The target is the HTH-type transcriptional regulator and antitoxin HigA, from unclassified Porphyromonadaceae.

Target sequence: MNTVLPKYPTHPGTLIKEELIEMGNTTQKELASSLGITPSYLSEVINGKRAINASLAIGLEEVFGISAEYWLRFQAQYDLDILRISRINKPITKKSDQLFYEKEFTV

Starting nanobody sequence: QVQLQESGGGLVQTGGSLRLSCKASGRTSIIKAMAWSRQAPGKQREFVASIVLSNGGTYYSGSVKGRFTVSRDNAKETVYLQMNDLKPEDSAVYYCAAGRRGLVTSNLGYYEYWGRGTQVTVSS

In silico complex, binder last:
Amino acid sequence: MNTVLPKYPTHPGTLIKEELIEMGNTTQKELASSLGITPSYLSEVINGKRAINASLAIGLEEVFGISAEYWLRFQAQYDLDILRISRINKPITKKSDQLFYEKEFTV
Amino acid sequence: QVQLQESGGGLVQTGGSLRLSCKASGRTSIIKAMAWSRQAPGKQREFVASIVLSNGGTYYSGSVKGRFTVSRDNAKETVYLQMNDLKPEDSAVYYCAAGRRGLVTSNLGYYEYWGRGTQVTVSS
Repeated sequence: MNTVLPKYPTHPGTLIKEELIEMGNTTQKELASSLGITPSYLSEVINGKRAINASLAIGLEEVFGISAEYWLRFQAQYDLDILRISRINKPITKKSDQLFYEKEFTV
Repeated sequence: QVQLQESGGGLVQTGGSLRLSCKASGRTSIIKAMAWSRQAPGKQREFVASIVLSNGGTYYSGSVKGRFTVSRDNAKETVYLQMNDLKPEDSAVYYCAAGRRGLVTSNLGYYEYWGRGTQVTVSS
């Protein structure tokens, strides 16, 4: 588990974009076809609007050689970070024995 | 470690149809995608169509889309290229290719294994 809660967690879709750029000569349309999904579905994942599920993770392993388990753990960590941030940003009225929320985390 | 054998080429009239087959043998479990390319005399080898073996995802060059269909039979370790509405400009040696990535791409450099090819000739 990461010991630092980032202010702006990175969605695993950014890694898909980075890997596609590193390949150089493969288009996003070709990648979507390889994954058996529509280009709009892939765009949503890349832009962080849609989660990586197990089916997609297996396809990403076959295309990029990065394990399906890695993709799923990346997604799970993102989901946890987002939820933890949302709980810190929800103010709690002070009552006896309650903790204050911190609004900001480490750099 | 992987051998690819094309078959089904021949002479056909303009407007006709032909079906090519490519049988994979050897360590076929390492193959994740298969492709077809072609090369006419004096021209560079060009991408035709490709298929991901696990999920059936396909990609076609613009020049064949709508006329050609790539398909797979994983039990026979074979892919097919159904070629309809053939034109003289489709005349070429057709090559089967295979890769270790589940990637359908027009970049032929991603396909590691190649067959010897089969001649397709479309007469006017």

Every structure and outcome here reflects a computed view of the interface, not a laboratory measurement.

Round 1 tries V52I+R101Y+V104F+S106T, which is predicted to weaken binding sharply. In the starting design, binder Val52 and Val104 rest against target Ser34, binder Arg101 lies on target Met23, and binder Ser106 hydrogen-bonds to target Glu30. The variant has no reliable bound pose. Added bulk may crowd these contacts, but no single substitution can be blamed.

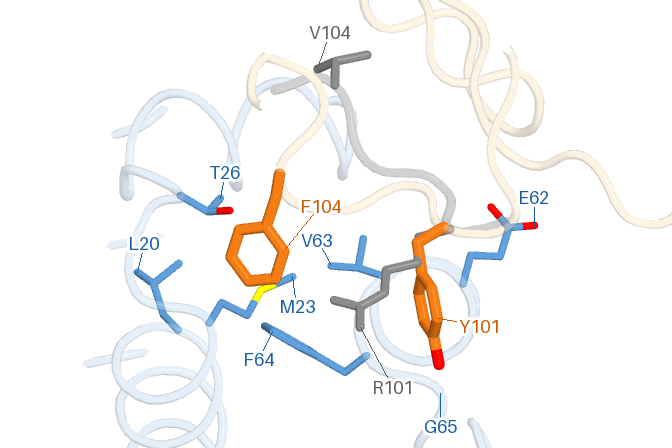
R101Y and V104F overlaid on the earlier pose near target Met23, Thr26 and Val63, with old side chains gray, new ones orange and target residues blue. These views use one predicted model apiece and draw its polar contacts as dashes; the discussion ignores those that don't recur across predictions.

Round 2 makes N55R+L103Y, and predicted affinity falls relative to the current lead, still the starting design. Binder Tyr103 gains packing and a hydrogen bond at target Asn25, whereas the leucine only grazed the target. Binder Arg55 reaches target Gly59 and Glu62 but gives up the asparagine's hydrogen bond to the target Ser34 backbone. That loss may outweigh the added contacts.

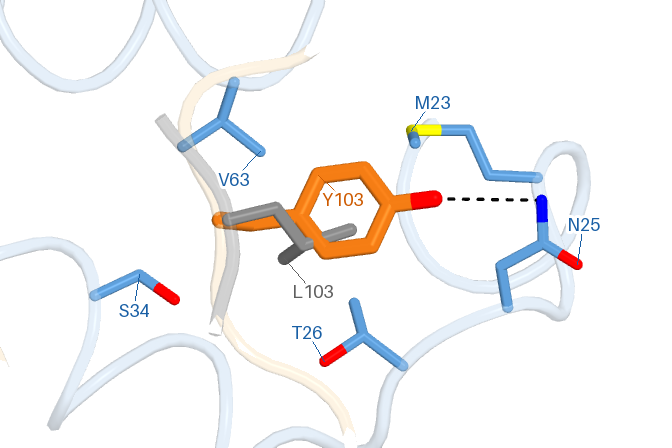
L103Y beside target Met23, Asn25, Thr26 and Val63.

In round 3, V52Y+S54N+V104T+T105N, taken as a set, appears to strongly disfavor binding in the prediction. It alters both binder valines on target Ser34, along with binder Ser54 and Thr105, which hydrogen-bond to target Glu62 and Glu30 respectively. No dependable pose emerges to show which change matters.

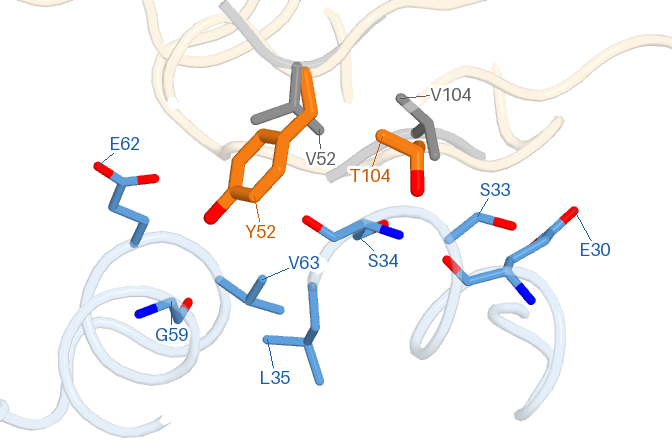
V52Y and V104T overlaid on the earlier pose near target Ser33, Ser34 and Glu62.

Round 4 tests G102E+T105D against the target: a large loss in predicted affinity. In the current lead, binder Gly102 pairs backbone to backbone with target Glu62, and binder Thr105 bonds to target Glu30. The variant cannot be placed with confidence, plausibly because each new carboxylate would face an acidic residue.

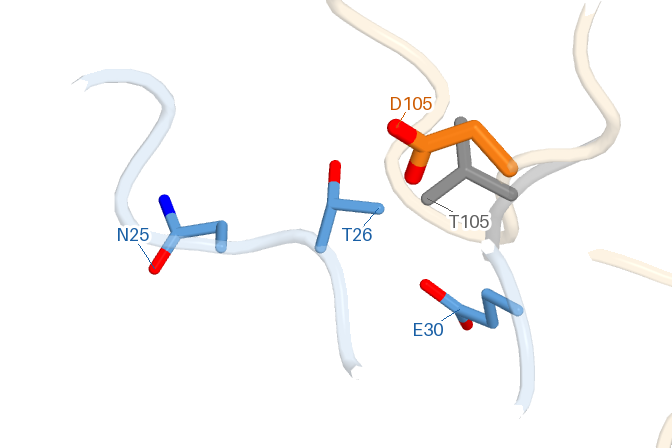
T105D overlaid on the earlier pose near target Asn25, Thr26 and Glu30.

Round 5 brings T58R+R100K+G102A+Y110N, which is expected to leave binding about unchanged. Binder Ala102 keeps the backbone bond to target Glu62 and adds packing there, while binder Asn110 bonds to target Asn25 in place of the Met23 backbone. Binder positions 58 and 100 make little or no contact before or after. The set is not kept.

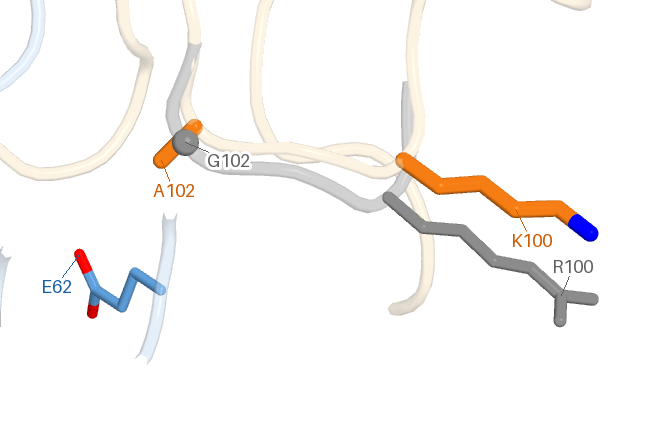
G102A and R100K, shown with target Glu62.

Following R101N in round 6, predicted affinity drops steeply against the current lead. Binder Arg101, in CDR3, lies against target Met23, and with asparagine there the binder finds no convincing pose. A likely reason is that arginine's long aliphatic stem can cover a methionine, while a short amide cannot.

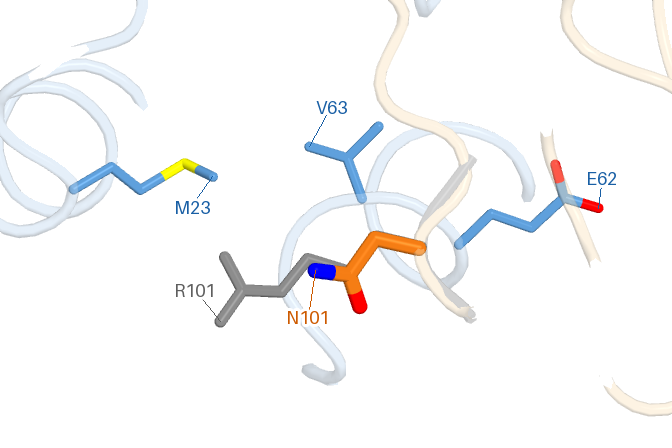
R101N near target Met23, Glu62 and Val63.

Taken on its own in round 7, Y110N appears to favor modelled binding. This CDR3 position trades a hydrogen bond to the target Met23 backbone for one to target Asn25. Binder Leu103 also settles onto target Thr26, and binder Lys65 is no longer close to the like-charged target Lys29. The smaller side chain may let the loop seat better, a benefit its companions in round 5 apparently offset. This variant becomes the current lead.

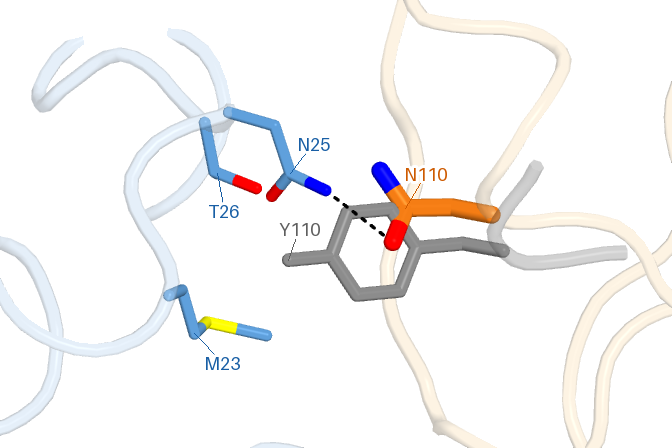
Y110N beside target Met23, Asn25 and Thr26.

Round 8 assesses N107I: a large loss in computed affinity. Binder Asn107 sits against target Asn25, and the isoleucine variant yields no trustworthy pose. A branched hydrocarbon probably suits this polar target loop poorly.

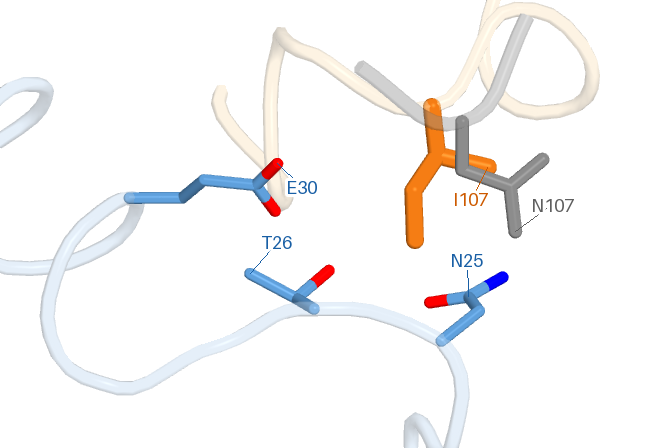
N107I overlaid on the earlier pose near target Asn25, Thr26 and Glu30.

For round 9, the prediction is that G57Q weakens binding. Binder Gly57, in CDR2, only brushes target Ser33, whereas glutamine lies against target Ser34 and Gly36, and binder Asn107 gains a bond to the target Asn25 backbone. These added contacts do not explain the decline.

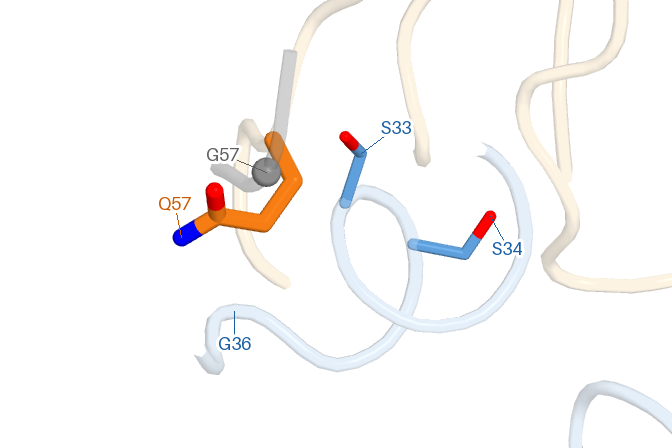
G57Q beside target Ser33, Ser34 and Gly36.

With S54D+G102S+L103Y+V104I in round 10, expected affinity decreases greatly from that of the current lead. Binder Ser54 had bonded to target Glu62, which an aspartate might repel. The other substitutions alter the CDR3 stretch touching target Glu62, Thr26, Ser33 and Ser34. Without a reliable pose, the cause stays open.

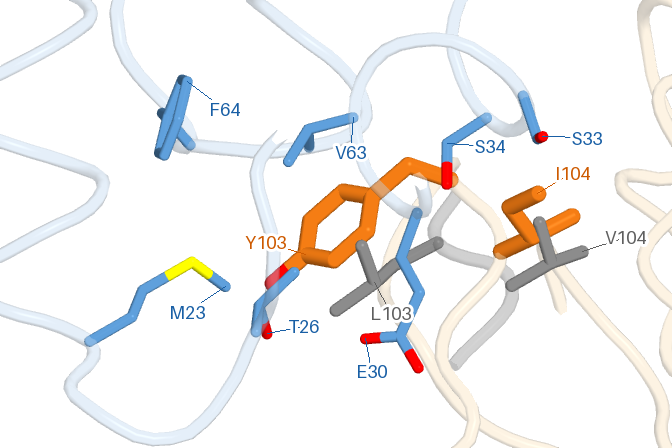
L103Y and V104I overlaid on the earlier pose near target Thr26, Ser33 and Ser34.

Taken as a pair in round 11, S54R+Y59L appears to favor predicted binding. Binder Arg54 replaces serine's hydrogen bond with a salt bridge to target Glu62 and also lies along target Ile58. Binder Leu59 keeps the tyrosine's contact with target Glu30 but drops those with Lys29 and Ser33. Charge pairing is an attractive explanation, although neither substitution is tested alone. Both join Y110N in the current lead.

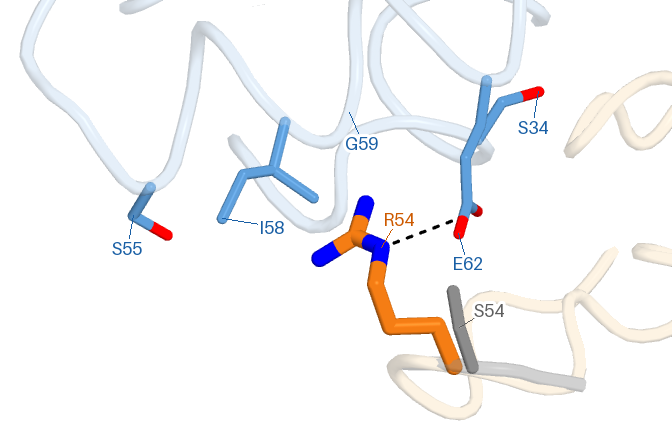
S54R near target Ile58, Gly59 and Glu62.

Round 12 sets R101K+L103H+T105V+N107S against the target: a steep loss in modelled affinity. The original CDR3 residues touch target Met23 and Val63, Thr26, Glu30 and Asn25, and the variant has no settled pose. Valine cannot make the hydroxyl bond that binder Thr105 offers target Glu30, which is one possible cause among several.

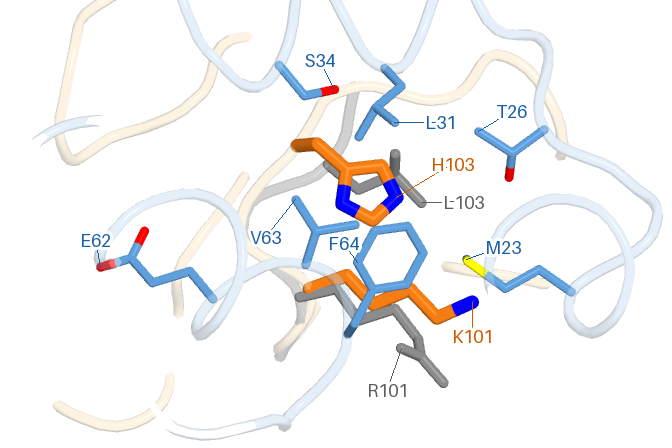
L103H and R101K overlaid on the earlier pose near target Met23, Thr26 and Val63.

In round 13, the expectation is that N107T+E112D leaves binding much the same. Binder Thr107 stays against target Asn25 and hydrogen-bonds to its backbone, while binder position 112 has no lasting contact in either form. Compared with isoleucine in round 8, threonine suggests that branching is tolerable here in a small, polar side chain. The current lead stays.

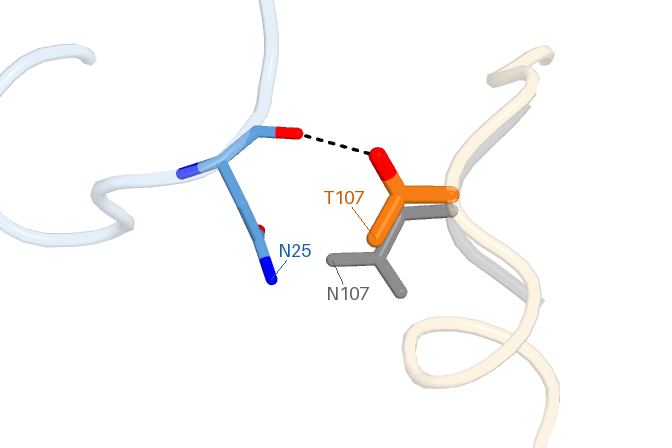
N107T beside target Asn25.

After R54K+L59P+R101K+N110D in round 14, computed affinity falls far below that of the current lead. No credible pose remains. The lysines keep the charge but may not reproduce the arginines' contacts with target Glu62 and Met23. Proline could distort the binder backbone near target Glu30, and aspartate adds a charge beside target Asn25. These effects cannot be separated.

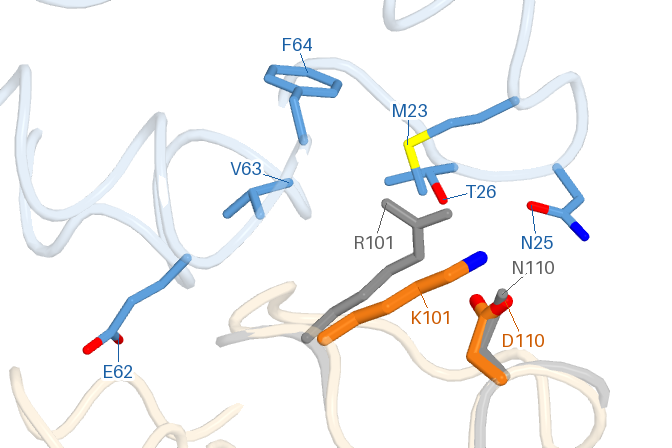
R101K and N110D overlaid on the earlier pose near target Met23, Asn25 and Val63.

Taken together in round 15, S29D+T58V+N107T+N110R appears to favor binding in the prediction. Binder Arg110 gives up the bond to target Asn25, bonds instead to the backbone of target Met23 and Gly24, and rests on Met23. Binder Thr107 bonds to the target Asn25 backbone, while binder positions 29 and 58 still make little or no contact. Arginine suits exposed backbone carbonyls and may drive the gain, but it is not isolated. All four substitutions enter the current lead.

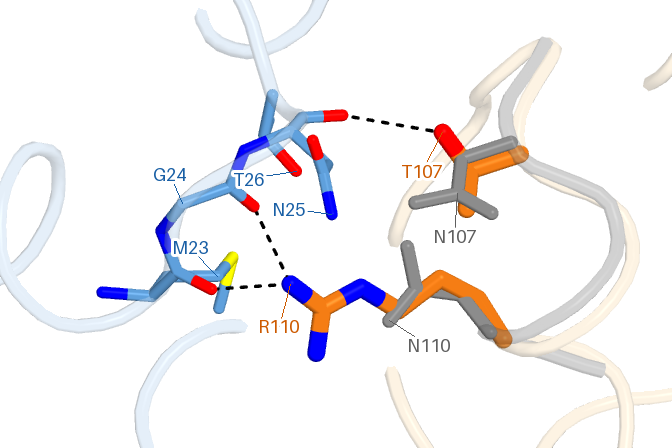
N110R and N107T beside target Met23, Gly24 and Asn25.

Round 16 evaluates K32W+V52G+R101N+T105N: a large loss in predicted affinity. The replaced binder residues contact target Glu62, Ser34, Met23 and Glu30 respectively, and the variant cannot be positioned reliably. R101N was very damaging alone in round 6, so it may be enough to account for this result.

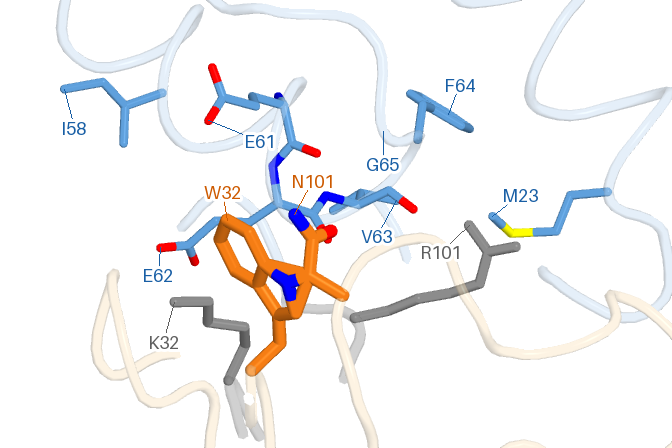
R101N and K32W overlaid on the earlier pose near target Met23, Glu62 and Val63.

The best design overall comes from round 15 and carries S29D+S54R+T58V+Y59L+N107T+Y110R relative to the start. It is predicted to bind far better than the starting nanobody, with a confidently modelled interface.

Final sequence: QVQLQESGGGLVQTGGSLRLSCKASGRTDIIKAMAWSRQAPGKQREFVASIVLRNGGVLYSGSVKGRFTVSRDNAKETVYLQMNDLKPEDSAVYYCAAGRRGLVTSTLGRYEYWGRGTQVTVSS

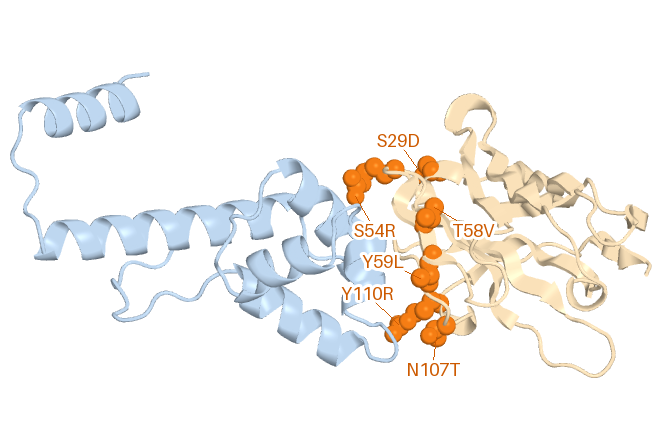
The whole final complex, with the target pale blue, the binder pale orange and side chains that differ from the start as orange spheres.

Against this target, the predictions favor an interface carried by CDR3 and CDR2. In CDR3, they favor arginine at binder position 101 against target Met23, and retain the hydroxyls of binder Thr105 and Ser106 facing target Glu30. The target stretch from Met23 to Asn25 appears to suit polar partners: asparagine or threonine at binder position 107, and asparagine or, in the best combination, arginine at 110. In CDR2, they favor binder Arg54 beside target Glu62, accompanied by binder Leu59, with binder Asn55 still bonded to the target backbone. The best design also keeps compact binder residues at Val52, Gly102, Leu103 and Val104, although these were only changed in groups.

The predictions disfavor shortening binder Arg101 to asparagine, placing isoleucine at 107 and replacing Gly57 with glutamine. More tentatively, they argue against acidic side chains facing target Glu30 or Glu62, and against changing several of binder residues 101 to 106 at once.